# A nanobody against a bacterial Nudix hydrolase

The site on this Nudix hydrolase domain-containing protein from Pseudomonadota posed a mixed chemical problem: charged side chains and exposed backbone lay among methionines and aromatic rings. A binder had to cover nonpolar surface while compensating polar groups for the water they lost.

Target sequence: MATVGVKAMIINDKSEILLVKHTYMSGWHLPGGGVEPGETPKTAIIREIREETGIAVQGEPHLFAIYTHQIMGASDYPMLYIVKDFMSMAKAKLCSEIAKAQWFHVQDLPADITESTQLRIKEYLEGLPPAERW

Starting nanobody: QVKLEESGGGLVQAGGSLRLSCAASGRTSRIIAMGWFRQTPGKERELVAAIKWRDGVTHYADSVKGRFTISRDNAKSTVYLQMNSLKPEDTAVYYCAASLPGKDQLYWGPGTQVTVSS

A model of the two together, with the target as the first chain:
Amino acid sequence: MATVGVKAMIINDKSEILLVKHTYMSGWHLPGGGVEPGETPKTAIIREIREETGIAVQGEPHLFAIYTHQIMGASDYPMLYIVKDFMSMAKAKLCSEIAKAQWFHVQDLPADITESTQLRIKEYLEGLPPAERW
Amino acid sequence: QVKLEESGGGLVQAGGSLRLSCAASGRTSRIIAMGWFRQTPGKERELVAAIKWRDGVTHYADSVKGRFTISRDNAKSTVYLQMNSLKPEDTAVYYCAASLPGKDQLYWGPGTQVTVSS
């Protein structure tokens, strides 16, 4: 059985990208999660961004690419959305699973950023063809 | 979001058996696979066994095939690792891991020590 995931690259006017760090995962990565049954991918990414970062998406998220991701023999298909139109909440309430959410300038990404996150950021910023695999 | 908690580790003589359990809590209905990794000091974690949640398809590292069996209880959101014919080289910290959709990294438990004495 295959599942569908959504990921967001949230970029502000200062060339900063919002990353999250989960309590039970290692490294900084893009916010995201699974698409629920009956939910559209756009609805899912808006929900996941709000839940994980407290950001309210404005306008239309832009689908950048769809990837294949296999882990422990299970298949997931993440859809990466670019989000440039949003409203930050003054007091972001993180869900209990998110330890931190923080903005990082694209030239000063954290040393413990996940490799996949770093690759996706490079692909978008440099205008490279998206990889097929996450 | 899930939280994983291992149990069943300990000290056992070579040739003996142990059964590890890992209970998942939180948003467990979305788990797509669970498994066990192990790690010795100075080495990377290595996959030992995995099971796909819905169809029950399993995978094992070559070093444990025929000796270890992974199984699941979907109703309890629990995975088990039956470890038979244990060898000193099986000594490691064993970590439970879970994969969920839209997460490119595994959720990890805190780990449980397995020590096999000669």

Numbering is sequential along each chain and follows no antibody scheme. All structures and binding outcomes were computed, and none was checked by experiment. Each mutant was compared with the baseline, the best design up to that point, and a change was kept only where stated.

## Around the target's Met72 and Glu36 loops

A97L enlarged a CDR3 alanine that only grazed target Met72. The mutant was predicted to bind worse. Leucine packed against Met72, but binder Phe37 lost its contact there, suggesting that one nonpolar partner had merely displaced another.

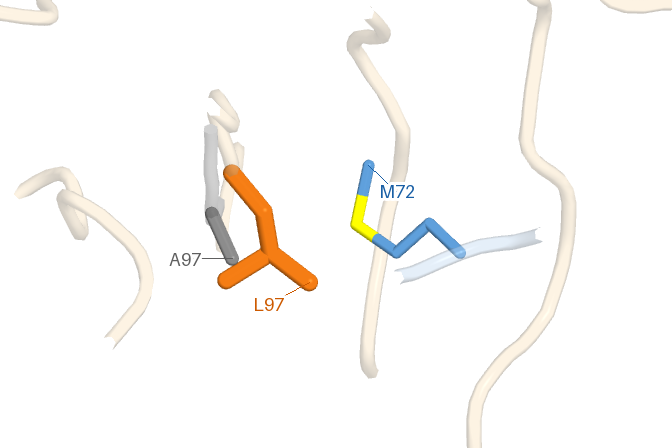
A97L beside target Met72, with the old side chain gray, the new one orange and the target blue. Here and below, any dashes link polar atoms that lie close in one sampled model; the discussion ignores those that don't recur across predictions.

R30L replaced a CDR1 arginine that formed a salt bridge with target Glu36 and a hydrogen bond to the Val35 backbone. Predicted binding was essentially unchanged. Leucine still lay against Glu36, and binder Ile32 reached target Thr3, perhaps offsetting the lost polar bonds.

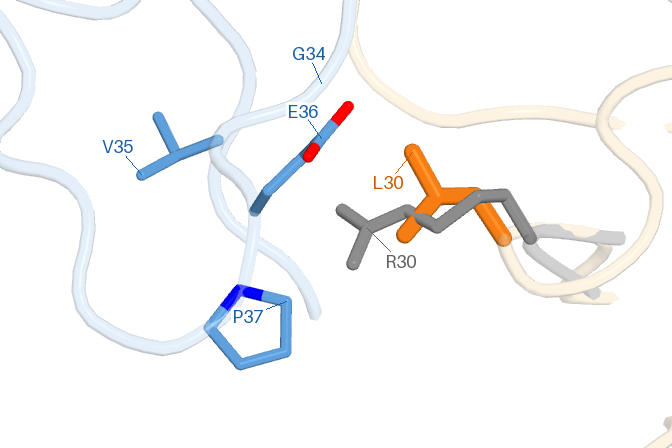
R30L with target Val35, Glu36 and Pro37.

In CDR2, K52T shortened a lysine that rested on target Gly73. The modelled interface improved, and Thr52 entered the baseline. Threonine touched the same glycine, so the contacts did not explain the gain. A compact, neutral side chain may have been cheaper to hold against this loop.

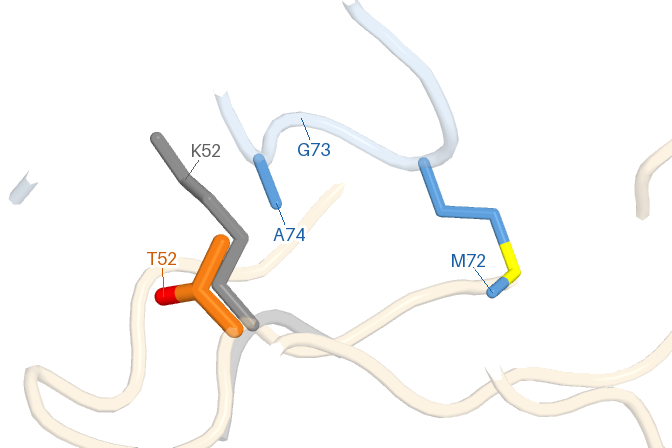
K52T beside target Met72, Gly73 and Ala74.

A97L was tried again with Thr52 in place, the alanine still only brushing target Met72. It underperformed in silico. Leucine again met Met72, while binder Tyr107 gained target Glu97 and binder Lys103 left target Met25. The added bulk possibly shifted CDR3.

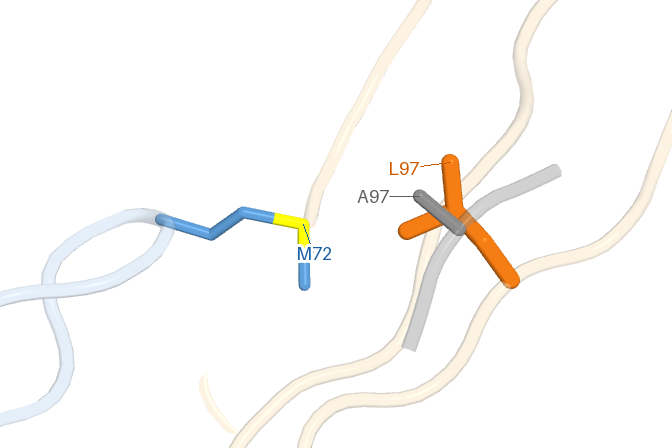
A97L and target Met72.

S99Y put an aromatic ring on a CDR3 position whose serine scarcely reached target Ile71 and Met72. This gave a predicted gain and was carried forward. Tyr99 lay against target His69, Ile71 and Ala74 and hydrogen-bonded to the side chain and backbone of His69, while binder His59 gained target Gly73. The ring probably filled unused space while its hydroxyl satisfied polar partners.

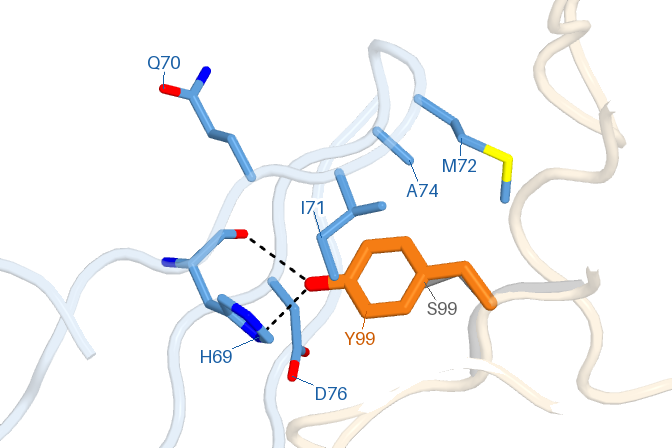
S99Y among target His69, Ile71, Met72 and Ala74.

T52D introduced a negative charge where the binder's threonine now touched target Gly73 and Ala74. Predicted binding was reduced. Aspartate made only marginal contact with Ala74, and binder His59 lost Gly73, although some packing appeared elsewhere. With threonine ahead of both lysine and aspartate, this uncharged patch seemed to prefer a neutral neighbor.

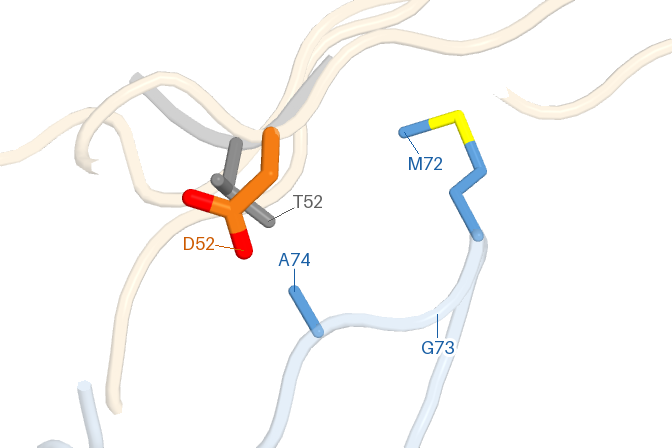
T52D next to target Met72, Gly73 and Ala74.

## Along the target's Tyr24 and Met25 loop

Y107H changed the CDR3 tyrosine that leaned on target Met25. The modelled interface deteriorated. Histidine only skimmed target Tyr24 and Glu97, binder Lys103 left Met25, and binder Lys3 and Trp108 lost their packing and backbone hydrogen bond, respectively, with Tyr24. The smaller, more polar ring apparently supported this whole edge less well.

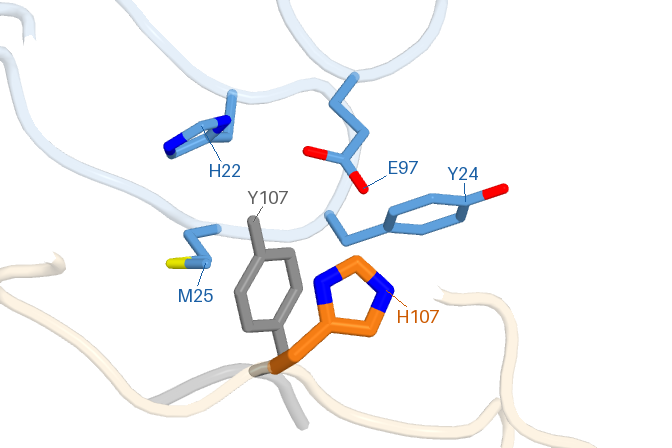
Y107H with target Tyr24, Met25 and Glu97.

Y107F removed just the hydroxyl from the same tyrosine on target Met25. The mutant performed about as well as the baseline in silico. Phenylalanine kept the methionine contact, suggesting that the large nonpolar ring was the useful part.

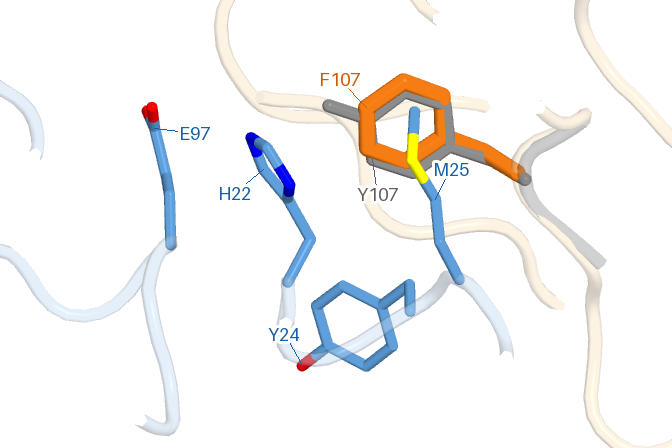
Y107F with target Tyr24, Met25 and Glu97.

Q105H replaced a CDR3 glutamine that touched target Met25 and hydrogen-bonded to target His29 and the Ser26 backbone. A large predicted loss followed. Histidine contacted target His22 and Met25 without those bonds, and binder Lys3, Ala33 and His59 lost their packing. Such scattered losses suggested that the rigid ring disturbed how the nanobody sat.

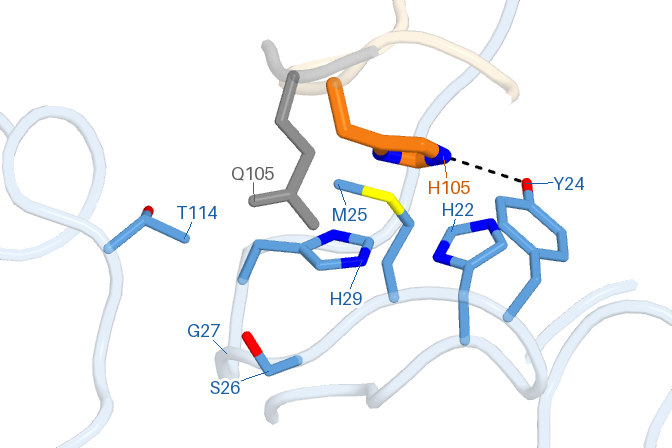
Q105H among target His22, Met25, Ser26 and His29.

## The target's strands and their rim

D104T removed the charge from a CDR3 aspartate that formed a salt bridge with target Lys7 and hydrogen bonds with target Thr114, Ser116, Thr117 and Trp134. The mutant was predicted to bind better and became the baseline. Threonine nestled against target Lys7, Pro78 and Trp134 and kept the bond to Trp134. A backbone hydrogen bond to Lys7 passed from binder Gly102 to Lys103. Burying the carboxylate may have cost more than its polar bonds repaid.

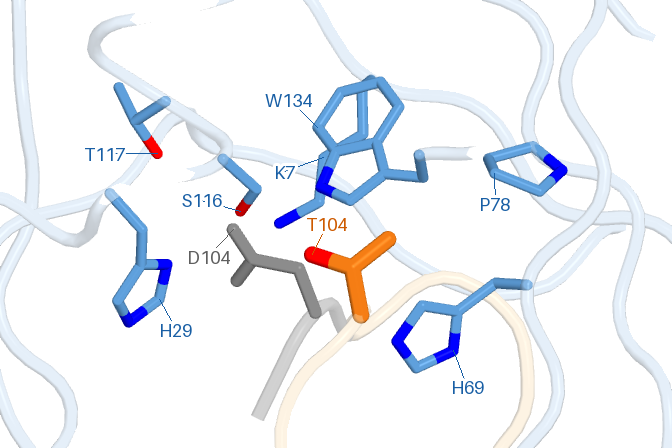
D104T with target Lys7, Pro78, Ser116, Thr117 and Trp134.

In CDR1, A33Y enlarged an alanine that sat against target Met72. Predicted binding fell sharply. Tyrosine reached target Ile71 as well as Met72, but binder Tyr99 traded its hydrogen bonds with target His69 for contact with Asp76, and binder Thr52 left target Gly73. The new ring probably crowded a surface that Tyr99 already occupied.

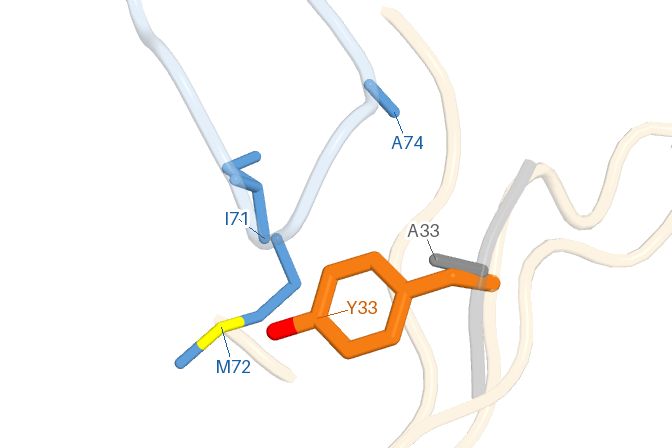
A33Y beside target Ile71, Met72 and Ala74.

G102I added a branched side chain to a CDR3 glycine whose backbone hydrogen-bonded to target Asp76. It underperformed badly in silico. Isoleucine kept that bond and touched target Gly5, Gly33, Gly34, Asp76 and Pro78, yet binder Lys3, Arg30 and Ala33 all lost contacts. Making room locally seemed to unseat the rest of the nanobody.

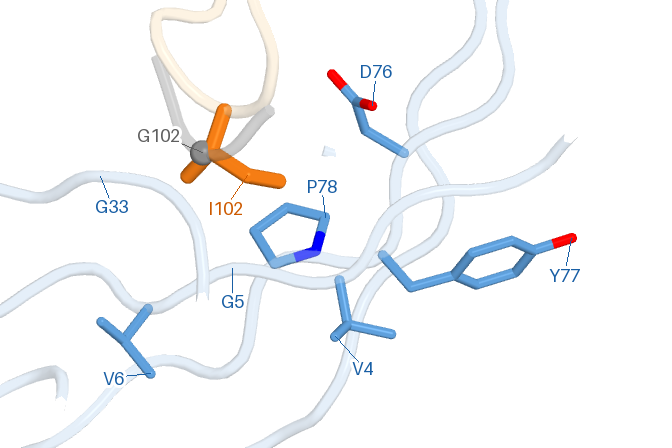
G102I among target Gly5, Gly33, Asp76 and Pro78.

T104Y placed a ring where the binder's threonine met target Lys7, Pro78 and Trp134. The mutant was predicted to bind far worse. Tyrosine added contacts with target His69 and Asp76, and hydrogen-bonded to Asp76 instead of Trp134. Binder Tyr99 lost its bond to the His69 backbone, and binder Lys103 its bond to Lys7. The ring was probably too large to fit without displacing its neighbors.

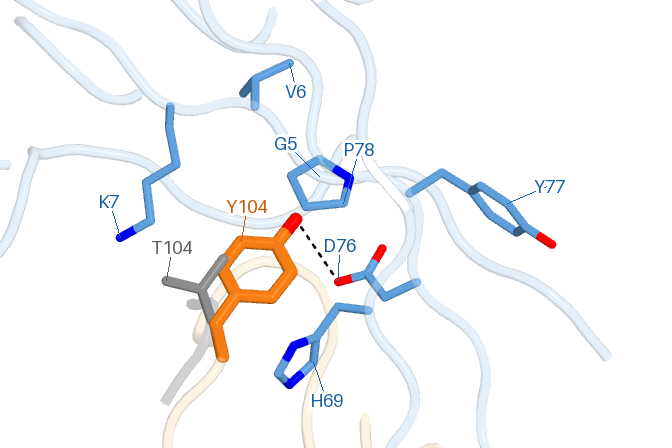
T104Y with target Lys7, His69, Asp76 and Pro78.

P101V replaced a CDR3 proline that rested on target Thr3 and paired its backbone with target Gly34. Predicted binding stayed about level. Valine preserved both interactions and also packed against Gly34, while polar contacts shifted elsewhere. The backbone pairing likely mattered more than the proline ring.

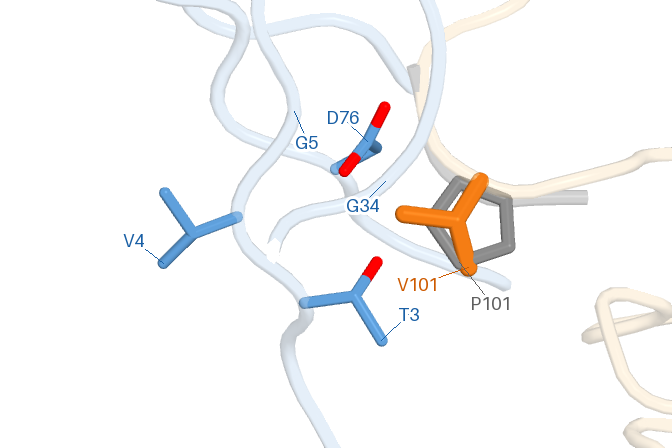
P101V near target Thr3 and Gly34.

G102R put a long, positive side chain on the glycine bonded to target Asp76. The modelled interface deteriorated severely. Arginine gave up Asp76 for a backbone bond with target Gly34 and salt bridges with target Glu36 and Glu51, close to the like charge of target Arg47. Binder Gln1, Lys3 and Arg30 lost contacts, so the new ion pairs apparently came at the price of a poorer overall fit.

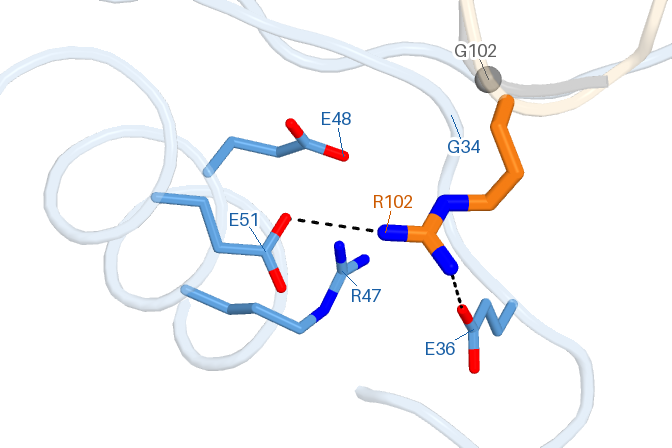
G102R with target Gly34, Glu36, Arg47 and Glu51, the old binder laid onto the new pose.

## CDR3 between target Met25 and Asp76

Y107F was repeated on the Thr104 baseline, where the tyrosine touched target Met25 and also hydrogen-bonded to target Glu97. There was no clear predicted gain or loss. Phenylalanine held Met25 but not Glu97, and binder Lys103 lost its salt bridge to that glutamate. The Glu97 contacts therefore appeared dispensable.

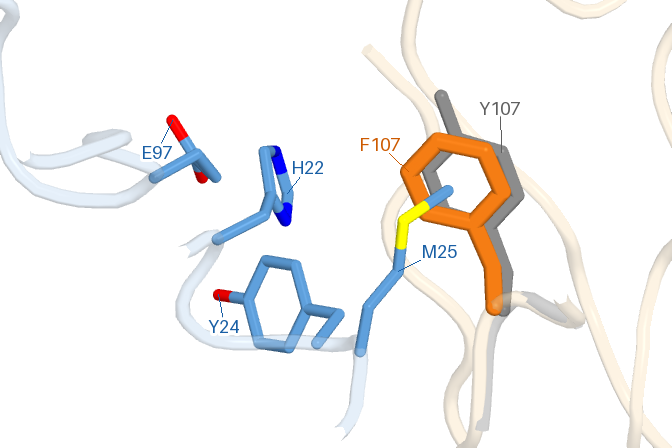
Y107F near target His22, Tyr24, Met25 and Glu97.

G102N gave a modest polar side chain to the glycine whose backbone engaged target Asp76. Predicted binding was greatly reduced. Asparagine touched target Gly33, but the Asp76 bond disappeared, as did the pairing of binder Pro101 with target Gly34. Since nonpolar, charged and polar replacements all fared poorly, the position probably required glycine's small size or backbone freedom.

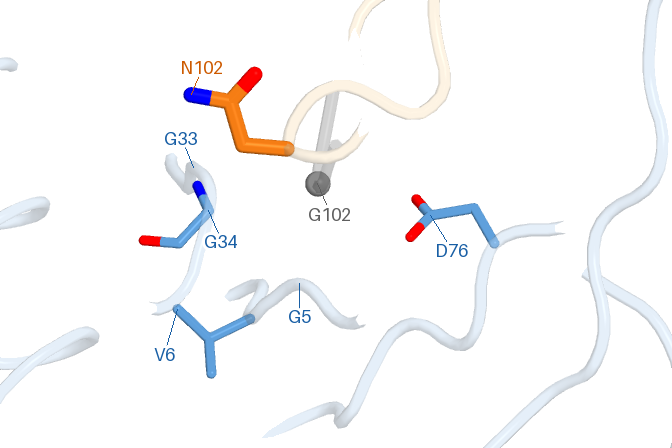
G102N among target Gly33, Gly34 and Asp76.

Q105V shortened the binder's glutamine, which in this baseline lay against target Met25 and His29 without hydrogen bonds. The mutant roughly matched the baseline in silico. Valine kept both contacts, while binder Gln1 and Lys103 let go of target Glu97. Set beside the histidine result, this suggested that fit mattered more here than the amide.

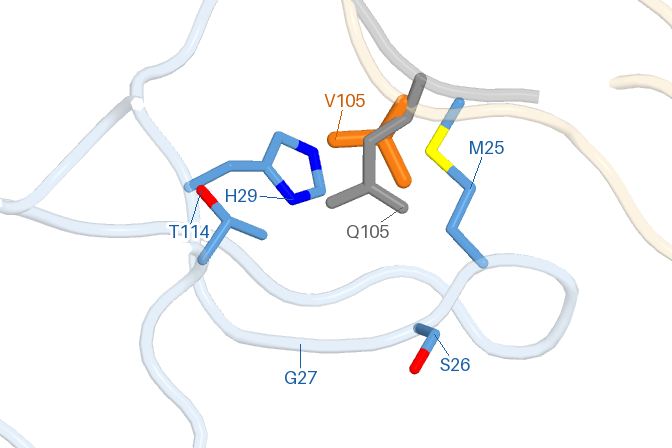
Q105V with target Met25, Ser26 and His29.

## The whole interface

The best design carried K52T, S99Y and D104T. It was predicted to bind far better than the starting nanobody, and its interface was modelled with confidence.

Final sequence: QVKLEESGGGLVQAGGSLRLSCAASGRTSRIIAMGWFRQTPGKERELVAAITWRDGVTHYADSVKGRFTISRDNAKSTVYLQMNSLKPEDTAVYYCAAYLPGKTQLYWGPGTQVTVSS

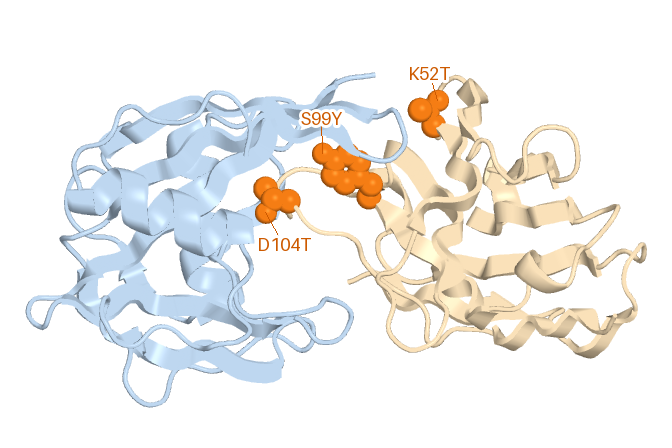
The final complex, with the target pale blue, the binder pale orange and the side chains that differ from the start as orange spheres.

The predictions favored an interface carried by CDR3. On the binder, they preferred tyrosine at 99 against target His69 and Ile71, glycine at 102, and a small, neutral hydrogen-bonding residue at 104 beside target Trp134. Tyrosine or phenylalanine served at 107 on target Met25, as did proline or valine at 101 and glutamine or valine at 105. Binder Lys103 formed a salt bridge with target Glu52 but was never varied. In CDR2, neutral threonine at 52 was preferred to either charge.

The predictions disfavored bulk at binder positions 33, 97 and 104, histidine at 105 or 107, and every side chain tried at 102. Extra local contacts generally brought no predicted benefit when they cost established packing and backbone hydrogen bonds elsewhere.